The target is a bacterial YdhG-like domain-containing protein with the sequence: MERVPQSIDDYIVQFPPETQKILQQVRETIKQAAPQAKEVISYKMPAFKQKSILVYFAAYTKHIGFYPTGSGIEAFKQEFENFKWSKGAVQFPISQPMPLGLIARITKFRVEQDSIKK

The starting binder is a nanobody (VHH) with the sequence: EVQLVESGGGLVQPGGSLTLSCAASGFTFDFSLMAWYRQAPGKKRELVAYIIFEDVIDYMDSVKGRFTISRDNAKNSVYLQMNSLRAEDTAVYYCAKKDDEDLGEDEDDFAYWGQGTLVTVSS

The site is built largely from strands and loops. It presents the target's aromatic Y43, Y56, Y60 and Y67, along with hydrophobic M45, polar H63 and Q91, basic K44 and K87, and the T69–G70 segment leading into a helix. All structures and binding outcomes here are predicted in silico, from a model's assessment of the interface, rather than measured.

In the starting design, binder residues from all three complementarity-determining regions (CDRs) gather around target Y43: L33, Y50, I52 and E107. Along CDR2, binder F53 lies against target M45, Y56 and Y67, binder E54 forms hydrogen bonds nearby, and binder D58 pairs with target K44. Each variant is made from, and compared with, the best design so far, and all mutations are in the binder.

L33M, in CDR1, is predicted to weaken binding greatly. The original leucine rests against the ring of target Y43, whereas with methionine the binder cannot be placed reliably on the target. Both side chains are hydrophobic, so the loss may reflect shape, with a longer, more flexible chain fitting less well than a branched one. Leucine is kept.

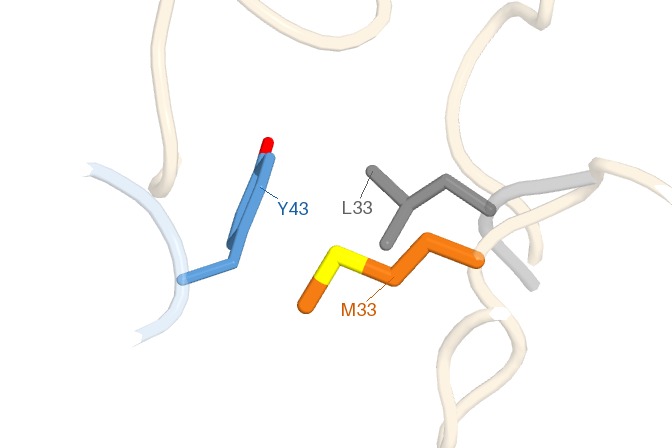
L33M beside target Y43, with the old side chain in gray, the new one in orange and the target residue in blue. These views use one predicted model apiece and draw its polar contacts as dashes; the description keeps to bonds found in a majority of the models.

The CDR2 variant E54Q is predicted to bind more weakly. The glutamate touches target Y60 and hydrogen-bonds to target H63, Y67 and Q91, but the glutamine makes no lasting contact. The binder shifts, its F53 trades target Y56 for Y60, and its E101 loses a hydrogen bond to target T69. Glutamine is nearly the same size as glutamate, which suggests that this polar cluster prefers a charged group with two acceptor oxygens to a neutral amide. The mutation is dropped.

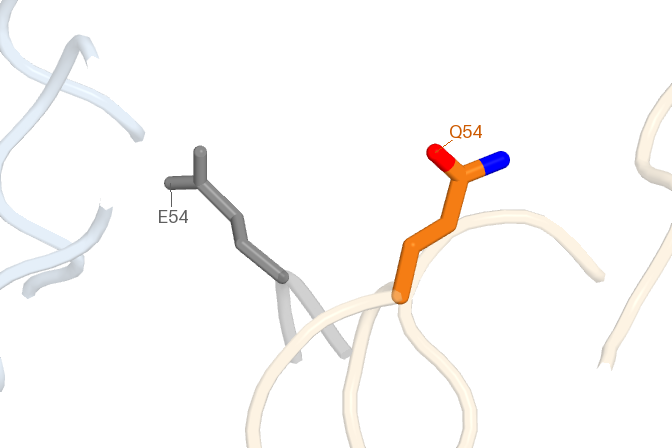
E54Q, with the old binder laid onto the new pose and no target residue near enough to be drawn.

L33V is also predicted to diminish binding, and it yields no dependable model of the complex. Valine is branched but shorter than leucine, so it may fill the space beside target Y43 less completely. The starting design remains the best so far.

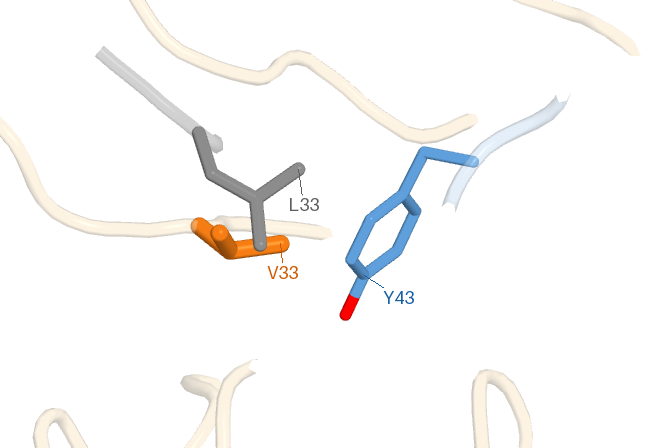
L33V, shown with target Y43.

D58W, in CDR2, is predicted to be very harmful. The aspartate lies against target K44 and forms a salt bridge with it, while the tryptophan variant has no well-defined binding position. Loss of the charge pair and the added bulk of the indole ring are both plausible causes, and this variant cannot separate them. Aspartate stays.

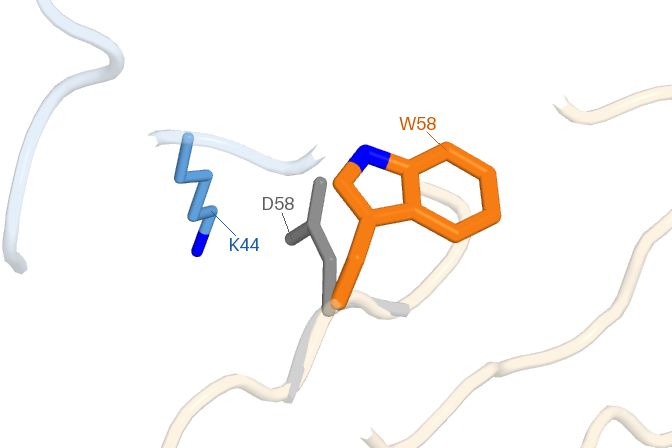
D58W near target K44, with the variant laid onto the earlier design's pose.

With E54G, the nanobody is predicted to bind much more weakly. Glycine removes the whole side chain that bonded to target H63, Y67 and Q91, and the arrangement of the complex becomes uncertain. Extra backbone flexibility in CDR2 could add to the cost, and the variant is set aside.

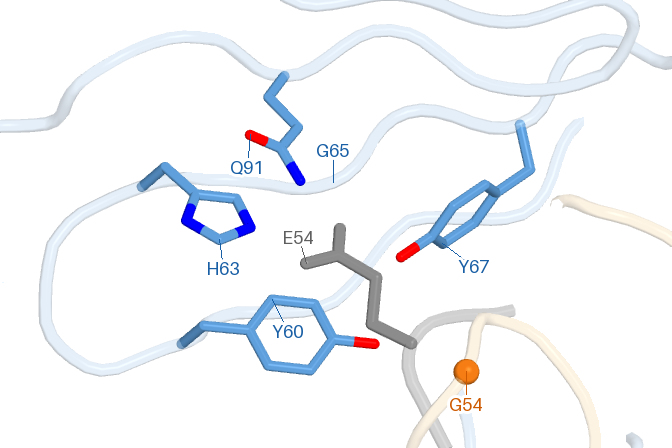
E54G laid onto the earlier design's pose, with target Y60, H63, G65, Y67 and Q91.

E54D is likewise predicted to weaken binding sharply, and no trustworthy pose emerges. Aspartate retains the carboxylate but holds it one methylene closer to the backbone, probably too far from target H63, Y67 and Q91. Taken together, the glutamine, glycine and aspartate variants suggest that this contact needs both charge and reach. E54 is retained.

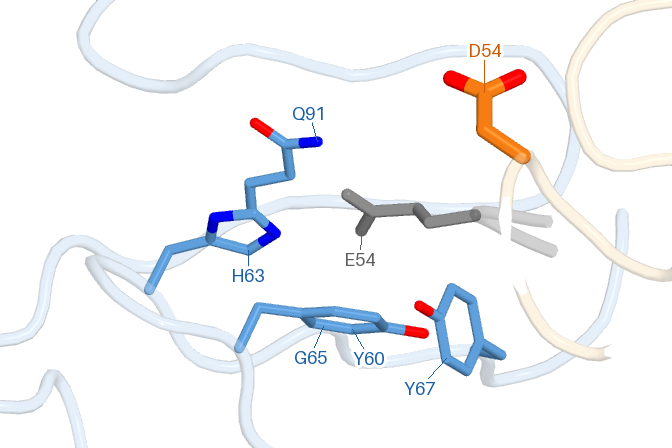
E54D among target Y60, H63, G65, Y67 and Q91, superimposed on the earlier design's pose.

The next variant combines F29D in CDR1, Y50R and V56N in CDR2, and D100E in CDR3, and is predicted to bind more tightly. Binder position 29 has no persistent target contact before or after. R50 lies against target Y43, as the tyrosine did, and N56 keeps the valine's contact with target M45 but not with K44. Where binder D100 only grazed target T69 and G70, the longer E100 rests on T69 and hydrogen-bonds to the G70 backbone.

The pose also moves. Binder D55 gains a hydrogen bond to target Y67, binder K98 gains one to target Y43, and binder D61 reaches target M1. Meanwhile binder F31 leaves target S86 and A89, and binder E54 leaves target Y60. The new polar contacts may explain the gain, but no single mutation can be credited. All four are carried forward in the new best design so far.

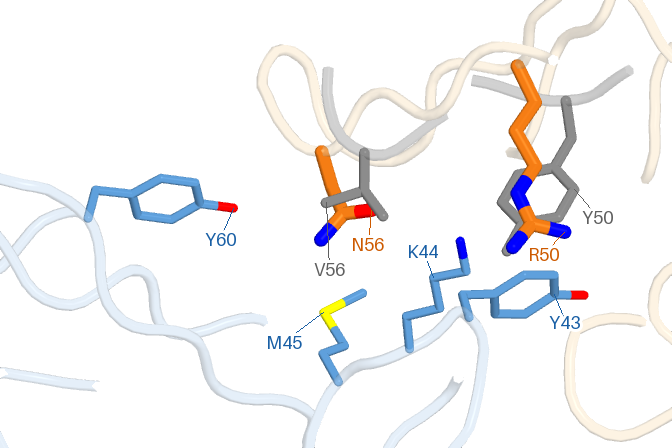
V56N and Y50R, shown with target Y43, K44, M45 and Y60.

D30N, in CDR1, is predicted to be harmless, leaving binding about the same. Aspartate and asparagine both sit against target K87, so the negative charge appears dispensable here despite the neighboring lysine. With no clear advantage, the mutation is not adopted.

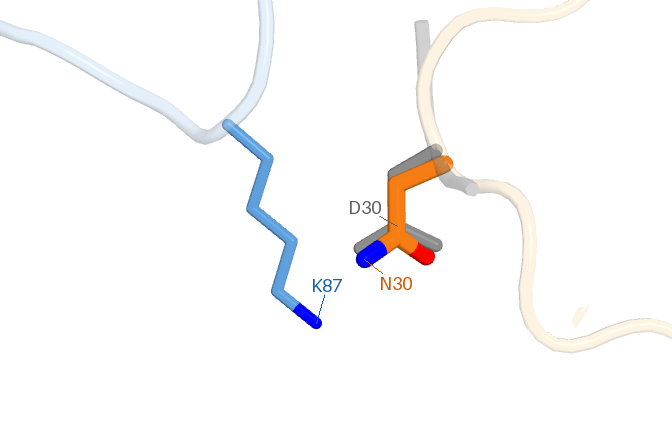
D30N next to target K87.

L33T is predicted to diminish binding severely. The leucine still touches target Y43 in the best design so far, but the threonine variant cannot be positioned with any certainty. A shorter side chain bearing a hydroxyl is probably a poor substitute for a hydrophobic surface against that ring, and leucine stays.

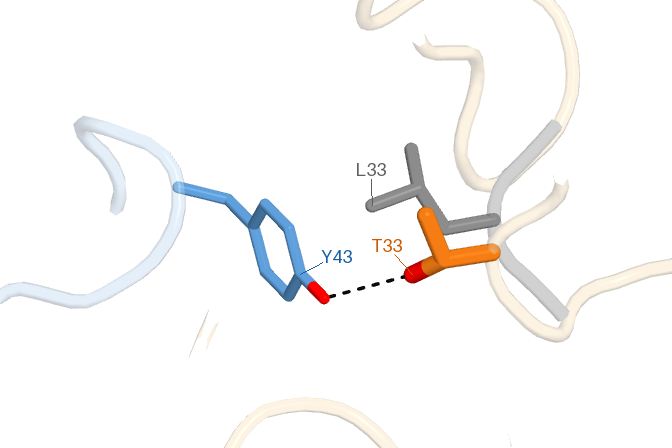
L33T, shown with target Y43.

L33V, now made in the design carrying the four mutations, is again predicted to weaken binding. This time the valine is seen touching target Y43, but contacts change elsewhere. Binder D58 no longer nestles against target K44, binder D61 leaves target M1, and binder K98 loses its hydrogen bond to target Y43. A new salt bridge from binder E105 to target K49 apparently does not compensate. Leucine's exact shape may help seat the surrounding interface, and it is kept.

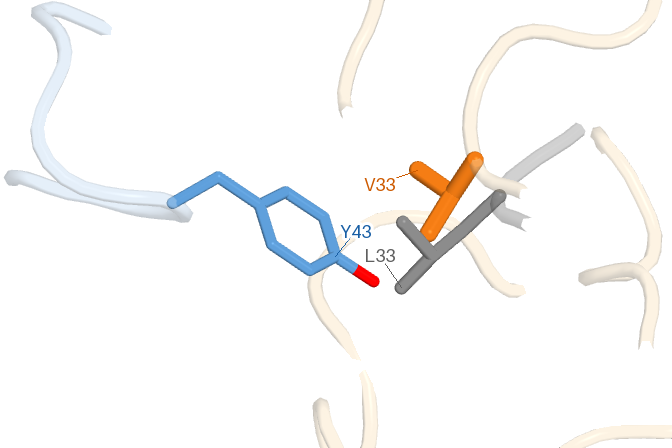
L33V in the updated design, beside target Y43.

D55E, in CDR2, is predicted to strengthen binding greatly. The aspartate hydrogen-bonds only to target Y67. The glutamate keeps that bond, adds bonds to target H63 and Q91, and lies against the rings of target Y60 and Y67. Neighboring binder N56 also gains a hydrogen bond to target Y60.

This is the cluster that binder E54 engaged in the starting design, now reached from the adjacent position. At both positions the predictions favor glutamate over aspartate, probably because the extra methylene carries the carboxylate within reach of the whole cluster. D55E joins the best design so far.

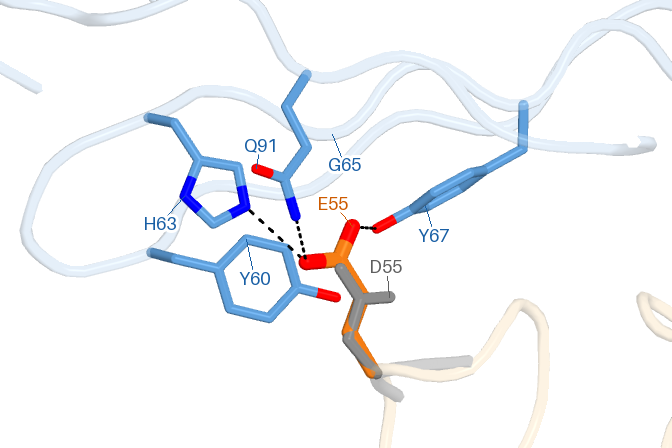
D55E, shown with target Y60, H63, G65, Y67 and Q91.

A variant combining F31Y in CDR1 with R50K, N56S and Y59I in CDR2 is predicted to bind far more weakly. Binder F31 touches target G70 and G88, whereas the tyrosine touches T69 and G88. K50 loses the arginine's contact with target Y43, including a hydrogen bond to its backbone, and S56 loses the asparagine's contacts with target M45 and Y60. Binder position 59 makes no consistent contact in either form.

The binder shifts, and its E55 loses the hydrogen bonds to target H63 and Y67. New contacts, including those from binder I57 to target Y43 and K44, seem insufficient to offset the disruption of CDR2. The loss cannot be assigned to one mutation, and none of the four is kept.

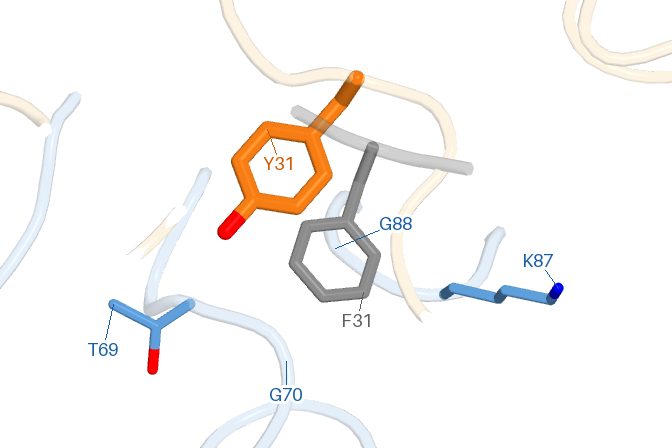
F31Y, shown with target T69, G70, K87 and G88.

F53L, in CDR2, is predicted to be strongly harmful. Leucine touches the same target residues as phenylalanine, namely M45, Y56 and Y67, but its neighbors are disturbed. Binder R50 loses its hydrogen bond to the backbone of target Y43, binder N56 switches its bond from target Y60 to that backbone, and binder E55 no longer lies against target Y67. The broad, flat ring may fill this aromatic patch in a way that holds the rest of the loop in place. Phenylalanine is retained.

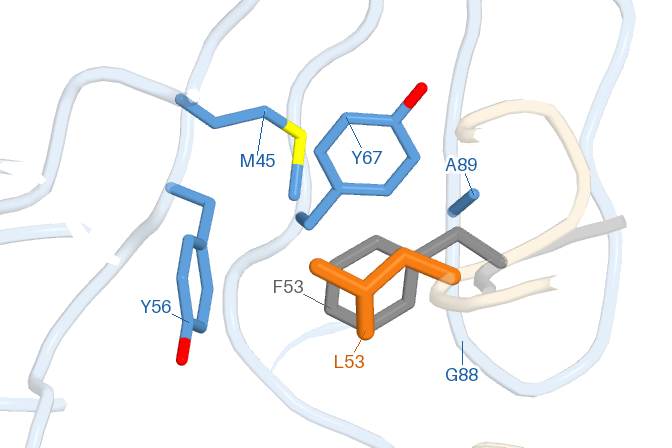
F53L among target M45, Y56, Y67, G88 and A89.

M34E, in CDR1, is predicted to boost binding. Neither side chain makes a stable contact with the target, so the contacts do not explain the result. An indirect effect on the loop carrying binder L33 is possible. This position usually faces the nanobody core, where a charge could cost folding stability, so the result should be generalized with caution. The mutation is carried forward.

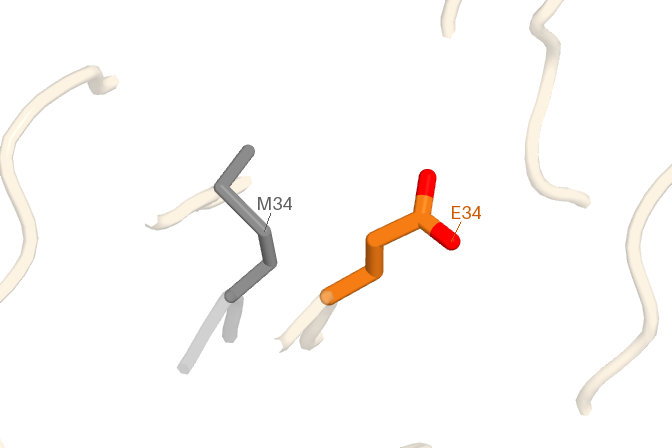
M34E, with no target residue close enough to be drawn.

D102I, in CDR3, is predicted to weaken binding greatly. Both residues touch target T69, and the contacts offer no clear cause. A bulky, β-branched hydrophobic residue may suit the loop's conformation or its polar surroundings less well than aspartate. The mutation is not kept.

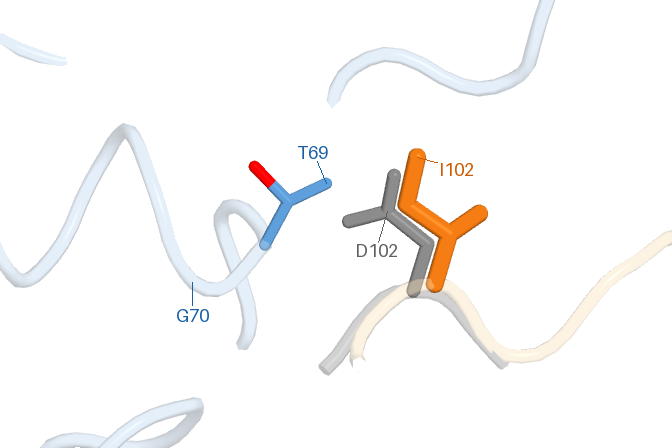
D102I, shown with target T69 and G70.

The best design overall carries F29D, M34E, Y50R, D55E, V56N and D100E. It is predicted to bind much more tightly than the starting nanobody, and its interface is modelled with confidence.

Its sequence is: EVQLVESGGGLVQPGGSLTLSCAASGFTDDFSLEAWYRQAPGKKRELVARIIFEENIDYMDSVKGRFTISRDNAKNSVYLQMNSLRAEDTAVYYCAKKDEEDLGEDEDDFAYWGQGTLVTVSS

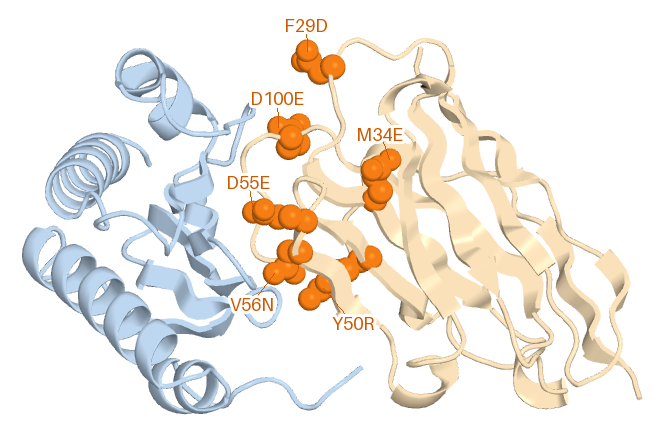
The whole final complex, with the target in pale blue, the binder in pale orange and the side chains that differ from the start as orange spheres.

For this target, the predictions favor a binder glutamate that reaches the cluster of target H63, Y67 and Q91. Position 55 supplies it in the final design, supported by binder N56 against target M45 and Y60. They also favor an aromatic ring at binder position 53 beside target Y67, and an aspartate at position 58 to pair with target K44. Around target Y43, leucine is the preferred residue of those tried at binder position 33, accompanied by binder R50, I52, L103 and E107, although the individual contributions of those four are not isolated. Glutamate at binder position 34 and aspartate at 102 are favored for reasons the contacts leave open, while position 30 accepts either aspartate or asparagine.

The predictions argue against shortening or neutralizing the glutamate that serves the polar cluster, replacing binder F53 with leucine, and putting large hydrophobic residues in place of binder D58 or D102. They also disfavor methionine, valine and threonine at binder position 33. At the central contacts, similar chemistry alone appears insufficient, and the side chain's length and shape need to match as well.